A lysine on one strand of the target, a DUF952 domain-containing protein from Gammaproteobacteria, offers a binder a charged tip, a long nonpolar stalk and a backbone that can form hydrogen bonds. The binder here is a nanobody (VHH). Every structure and change in binding below is computed rather than measured.

Target: MRGCVLLSFLLSTASLAGTTLYHIVSEQELATLTKDNVYTPLNFAKEGYIHFSKLSLIHYYANELYKGESAKKLFLLKVTFSDDDINLKWIGDNPDYYIGLDLSMVEQKTQFIKDQNNQWILPEQGL

Starting nanobody: QVQLVESGGGLVQPGGSLRLSCAASGFGFHVYDMAWFRQAPGKEREGVSWLDSDGSTTTYVDSVKDRFTISRHNANNTVYLQMNMLKPEDTAIYYCAALIVIDDSYSESDYQYWGQGTQVTVSS

Predicted structure:
């Protein structure tokens, strides 16, 4: 059958490849740890990577990592990594990014809000 | 290389309208909050309007409220200032500026990136 036609369709699908992952950051962290449009969290100096998460884990991590947080604002950064980004590495189910985050890669920044139980939640449009 | 480039300034009669544009490049535009500042002759530069990164929250100084509208188009990396019912007092150089997070501060010293400005002149 016509393999040349299938090859041309495969070339066109490369633009859809990618994995959308999320990083939680406070207002102060984003403001103080960004230099020349590149964000590196405080733990980057020790660990050498940035922790990312799937969306399903974000509510849990926001409330575990920022439960006693005095920061006025908390944000969710959305990034879609191409499948060939060699700086994104998975250790088991944990995606880690091994260079500073160029903020030009961020598709969306969404502010968390607090619910009646003082829990960090996302507004519906931020999902 | 970060750039903010304003355009759309000019000479206009009182009661007229202008639309300013600010084209951004070289940084994560949709992560940043955007603002317009202006500096009238012989005065200090002052904030005019502010817009958060997703475009959902806008703030205006009282002197331009209901006459000016700030907006952004993140797909084109552009912020706008629609100026209606212009008055001679609106005569100034208008600057766009970027800050990673606006936290109720209008101080110039907090802004990370600045445009070169565009002249707006409103004269009878």
């Amino acid at each position: 059958m016509r393999g040349c036609v299938l090859l041309s369709f495969l070339l066109s699908t490369a633009s859809l490849a990618g994995t959308t992952l999320y990083h939680i950051v406070s207002e102060q962290e984003l403001a103080t740890l960004t230099k020349d449009n590149v964000y590196t969290p405080l733990n980057f100096a020790k660990e050498g990577y940035i922790h990312f998460s799937k969306l399903s884990l974000i509510h849990y991590y926001a409330n575990e990592l920022y439960k006693g947080e005095s920061a006025k604002k908390l944000f969710l950064l959305k990034v879609t990594f191409s499948d060939d980004d060699i700086n994104l590495k998975w250790i088991g189910d944990n995606p880690d990014y091994y260079i500073g985050l160029d903020l030009s890669m961020v598709e969306q920044k969404t502010q968390f809000i607090k619910d009646q139980n003082n829990q960090w939640i996302l507004p519906e449009q931020g999902l | 290389q970060v750039q903010l480039v304003e355009s759309g300034g000019g000479l206009v009669q009182p009661g007229g309208s202008l639309r300013l544009s600010c084209a951004a490049s070289g940084f994560g535009f949709h992560v940043y909050d955007m603002a317009w500042f202006r500096q009238a002759p012989g005065k200090e530069r002052e904030g005019v309007s502010w817009l958060d990164s997703d475009g959902s929250t806008t703030t205006y100084v009282d002197s331009v409220k209901d006459r000016f509208t700030i907006s952004r188009h993140n797909a084109n990396n552009t912020v706008y200032l629609q100026m209606n019912m212009l008055k001679p007092e609106d005569t100034a150089i208008y600057y766009c500026a970027a800050l990673i997070v606006i936290d109720d501060s209008y101080s110039e010293s907090d802004y990370q990136y600045w445009g070169q400005g565009t002249q707006v002149t409103v004269s009878s």

Numbering is sequential along each chain, not by an antibody scheme. In the starting CDR1 loop, V31 hydrogen-bonds through its backbone to that lysine, target K109. Binder G28 and Y32 bond to target N37, and binder H30 to the backbone of target V106. In CDR3, I100 rests on target L30 and A31, and binder V101 on target E27. Each mutant is built from and compared with the reference, the best design so far.

## Mutant 1

True or false: F27→W + S53→P + D103→N weakens predicted binding. True, and greatly.

In the reference, binder F27 leans on target N37, while binder S53 (CDR2) and D103 (CDR3) only graze the target. The mutant cannot be placed reliably. The larger indole may crowd CDR1, or proline may distort CDR2.

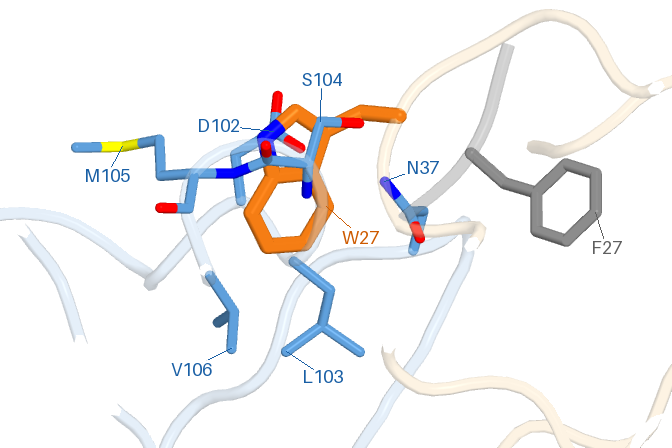
F27→W is drawn on the reference pose near target N37, L103 and S104, with the old side chain gray, the new one orange and target residues blue. Only one of the repeated predictions is pictured each time, with dashes for its possible hydrogen bonds; a bond that most other predictions lack is treated as absent in the text.

## Mutant 2

Is the interaction likely to be reinforced by G28→N + V31→S + I100→A? No, it is predicted to be severely undermined.

No dependable complex emerges. Serine and alanine remove nonpolar surface where binder V31 meets target V106 and binder I100 meets target L30, a plausible cost. Asparagine could also disturb the backbone bonds from binder G28 to target N37 and S104.

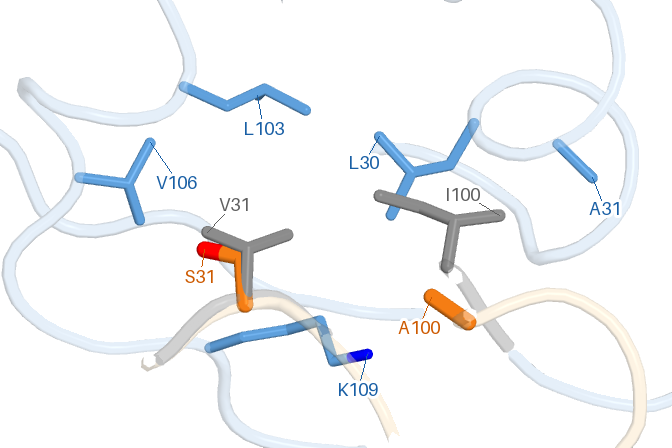
I100→A and V31→S are overlaid on the reference pose beside target L30, A31, V106 and K109.

## Mutant 3

Is G28→P + D103→S expected to bind more poorly than the reference? No, about equally, and the reference stays.

Binder P28 trades glycine's backbone hydrogen bonds for packing against target N37, L103 and S104. Binder F27 and H30 lose their packing, which may offset that gain. Binder S103, like the aspartate, only skims target E27.

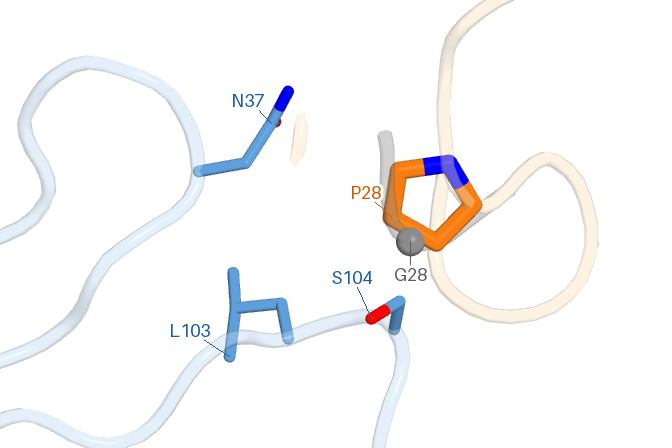
G28→P is shown with target N37, L103 and S104.

## Mutant 4

Is Y32→N + Y113→F predicted to be the better binder? No, it is predicted to be much worse.

Binder Y32 hydrogen-bonds to target N37 in the reference, and binder Y113 (CDR3) brushes the same residue. The mutant's placement is uncertain. Asparagine may be too short to keep the bond, while phenylalanine removes a nearby hydroxyl.

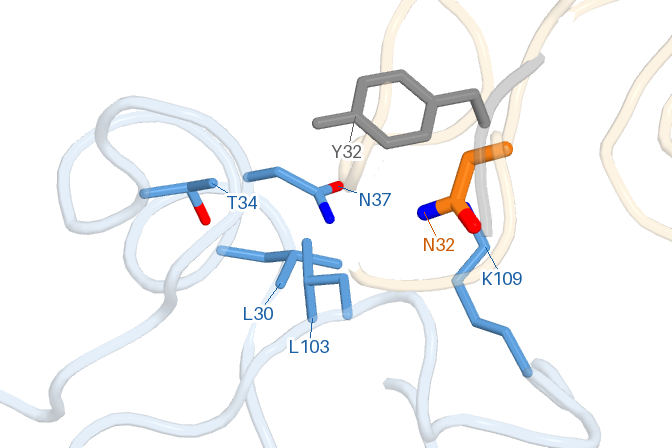
Y32→N is set on the reference pose near target T34, N37 and L103.

## Mutant 5

After G28→P + I100→L, does predicted binding go down? No, it goes up, and both substitutions enter the reference.

Proline again nestles against target N37, L103 and S104. Binder L100 keeps isoleucine's contact with target L30, exchanges target A31 for T34 and L103, and adds a backbone hydrogen bond to target K109. Binder Y32 gains packing on target N37, and binder D104 forms a salt bridge with target K72, though binder F27 and H30 lose some contact.

Leucine branches farther from the backbone, which may help it reach both helices. Mutant 3 points to leucine as the useful change but does not isolate it.

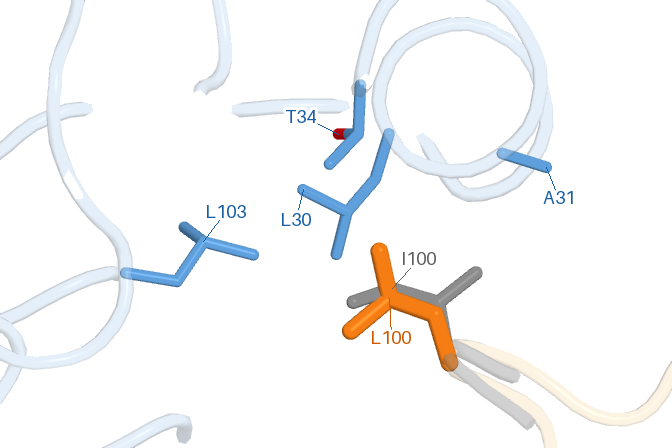
I100→L is shown among target L30, A31, T34 and L103.

## Mutant 6

True or false: V31→L + D103→S + Y106→F makes modelled binding weaker. True, by a wide margin.

Binder L31 still meets target L103 and V106 but loses valine's backbone bond to target K109. Binder Y32 and L100 also lose packing, so the longer side chain may displace its neighbours. Binder S103 stays peripheral, F106 makes no lasting contact, and new packing of binder I102 on target F75 does not compensate.

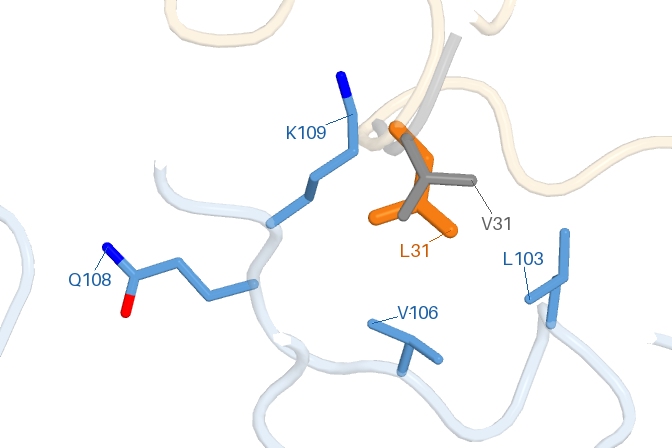
V31→L is shown beside target L103, V106 and K109.

## Mutant 7

Is Y32→G + D33→E + S53→V likely to strengthen the interaction? No, a large loss is predicted.

Glycine removes the ring and hydroxyl with which binder Y32 can engage target N37, a likely reason that no convincing pose remains. Binder D33 and S53 both border target K109, so their replacements may contribute.

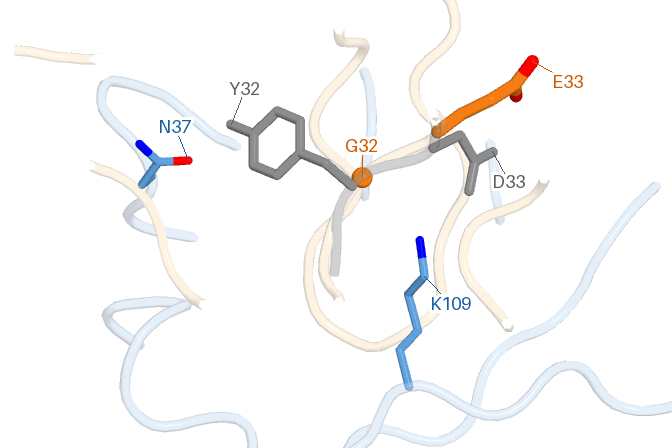
D33→E and Y32→G are overlaid on the reference pose with target N37 and K109.

## Mutant 8

Is S53→K + D103→S computed to be a poorer binder than the reference? Yes, far poorer.

Both original residues touch the target only lightly, and the mutant has no trustworthy pose, so contacts explain little. Because Mutant 3 tolerates D103→S, repulsion between the new lysine and target K109 is a reasonable suspicion.

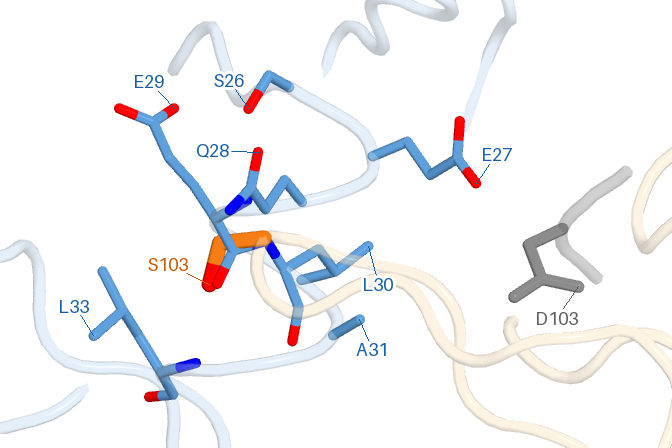
D103→S is drawn on the reference pose near target E27, Q28 and L30.

## Mutant 9

Is P28→F + V31→Q + V101→N predicted to bind better? No, far worse.

The reference packs binder P28 and V31 around target L103, and binder V101 against target E27, L30 and F75. One bulky ring and two polar amides probably fit these surfaces badly, but without a reliable complex their effects cannot be told apart.

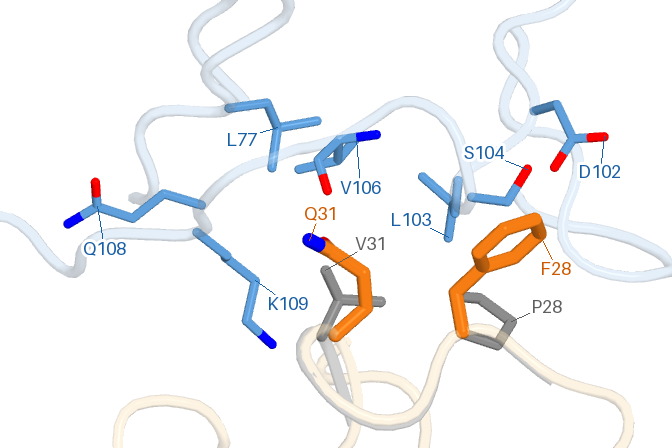
P28→F and V31→Q are set on the reference pose near target L103, S104, V106 and K109.

## Mutant 10

With D54→K + L100→Y + D103→E, does predicted binding fall? Yes, steeply.

The mutant finds no clear placement. Tyrosine may be too large for the space binder L100 fills among target L30, T34 and L103. At two previously marginal contacts, lysine brings like charge toward target K109 and glutamate could extend it toward target E27.

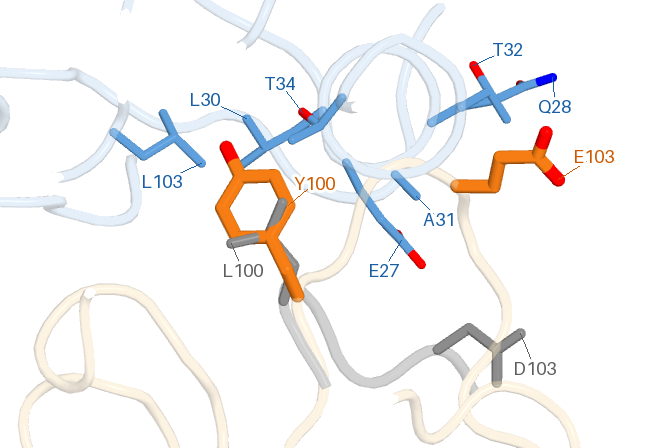
L100→Y and D103→E are overlaid on the reference pose beside target E27, L30, T34 and L103.

## Mutant 11

True or false: S53→Q + V101→A lowers the expected affinity. True, and sharply.

The modelled complex is unreliable. Alanine probably cannot replace valine's packing against target E27, L30 and F75. Glutamine may also fit poorly where the small serine skirts target K109.

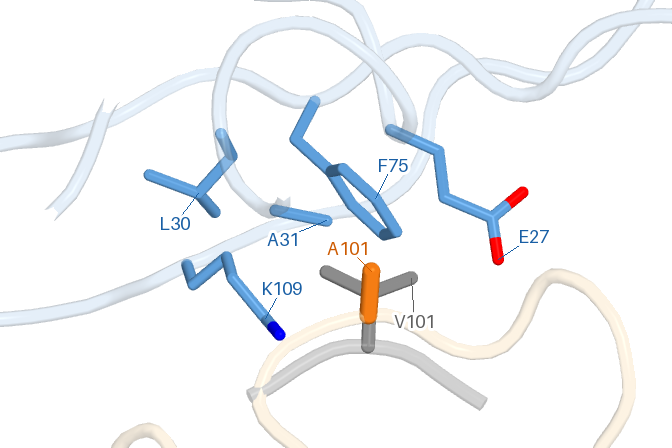
V101→A is shown with target E27, L30 and F75.

## Mutant 12

Is the interaction likely to be reinforced by S53→N + I102→M? Yes, it is predicted to strengthen, and this mutant becomes the reference.

Where serine hardly reaches, binder N53 packs against target K109 and hydrogen-bonds to its backbone. Binder V31 now rests on that lysine too. Binder M102 keeps isoleucine's backbone bond to target K73. The new contacts suggest that a short, neutral amide suits the strand, although neither substitution is tested alone.

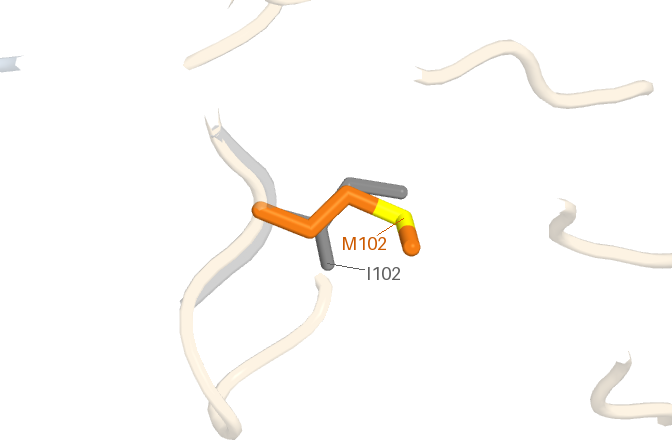
I102→M is shown with no target residue close enough to draw.

## Mutant 13

Is Y32→F + N53→R + D103→F a poorer binder in the prediction? Yes, a much poorer one.

The nanobody adopts a different pose. Binder F32 meets target Y60, binder R53 pairs with target D96, and binder F103 lies among target H23, H51 and Y61. Losing the tyrosine hydroxyl and asparagine amide may release target N37 and K109. Fresh contacts elsewhere need not mean a better design.

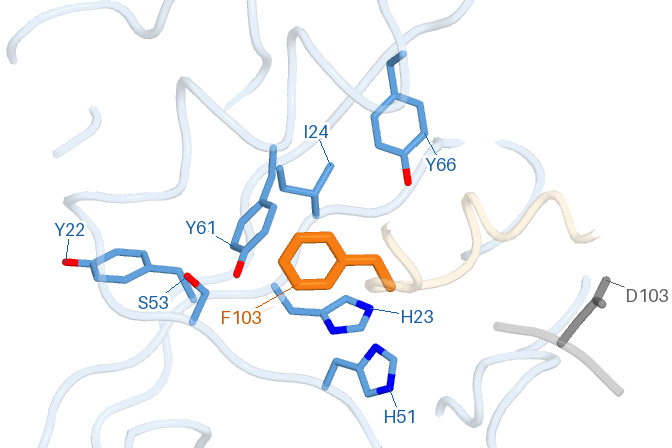
D103→F is shown near target H23, H51 and Y61, with the reference binder laid onto the mutant's pose.

## Mutant 14

Is V31→A + L100→K + D103→G predicted to be the better binder? No, it fares far worse.

No credible pose results. Alanine shortens the side chain resting on target V106 and K109, and lysine brings charge to leucine's place between target L30 and L103. Either could be costly, and glycine may loosen CDR3.

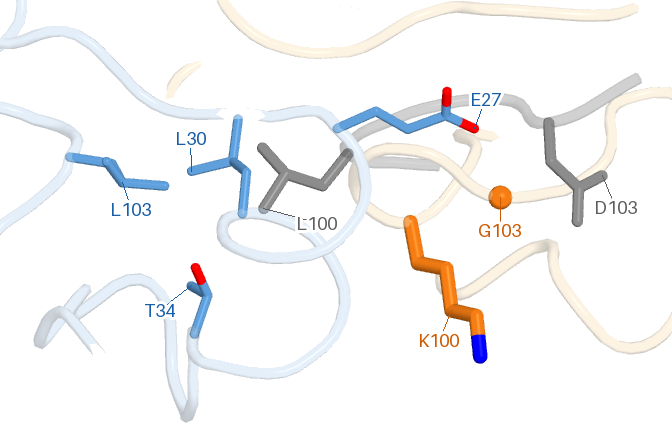
L100→K and D103→G are drawn on the reference pose with target E27, L30, T34 and L103.

## Mutant 15

After D54→S + T57→S + L99→V, does computed binding go down? No, it rises, and all three substitutions are kept.

Binder positions 54 and 57 (CDR2) and 99 (CDR3) make no persistent target contact before or after. Contacts therefore do not explain the gain, though an effect on loop shape is possible.

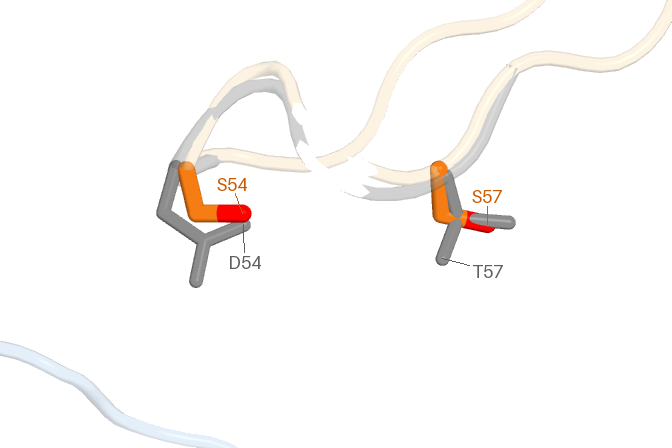
D54→S and T57→S are shown with no target residue near enough to draw.

## What this target wants

Mutant 15 is the best design overall and is predicted to bind far better than the start. It carries G28→P + S53→N + D54→S + T57→S + L99→V + I100→L + I102→M.

Final nanobody: QVQLVESGGGLVQPGGSLRLSCAASGFPFHVYDMAWFRQAPGKEREGVSWLDNSGSSTTYVDSVKDRFTISRHNANNTVYLQMNMLKPEDTAIYYCAAVLVMDDSYSESDYQYWGQGTQVTVSS

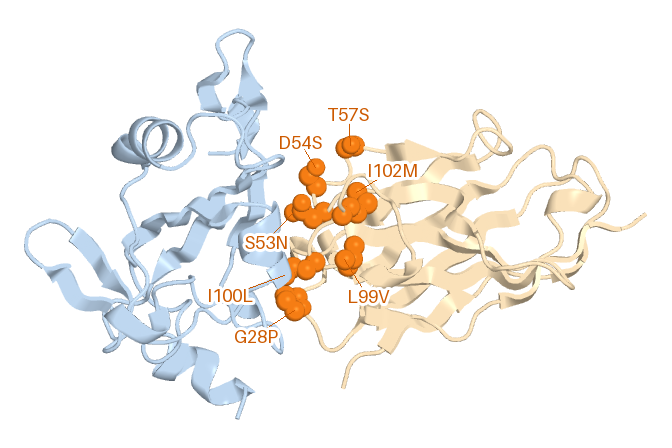
The final complex shows the target in pale blue and the binder in pale orange, with side chains that differ from the start as orange spheres.

The predictions favor neutral hydrogen-bonding partners around target K109: the backbones of binder V31 and L100, and an asparagine at binder position 53. Target N37 takes hydrogen bonds from binder Y32 and Y113. Binder H30 bonds to the backbone of target V106, and the backbone of binder M102 to target K73.

They also favor nonpolar side chains of modest size: binder P28 against target N37 and L103, binder V31 against target V106 and K109, binder L100 among target L30, T34 and L103, and binder V101 against target E27, L30 and F75. Binder D103 remains near the like charge of target E27, yet no mutant replacing it improves on its reference.

The predictions disfavor mutants that put positive charge at binder position 53, replace binder V31, Y32 or V101, or make binder position 100 tiny, aromatic or charged. Each warning is an inference, since every substitution is tested alongside others.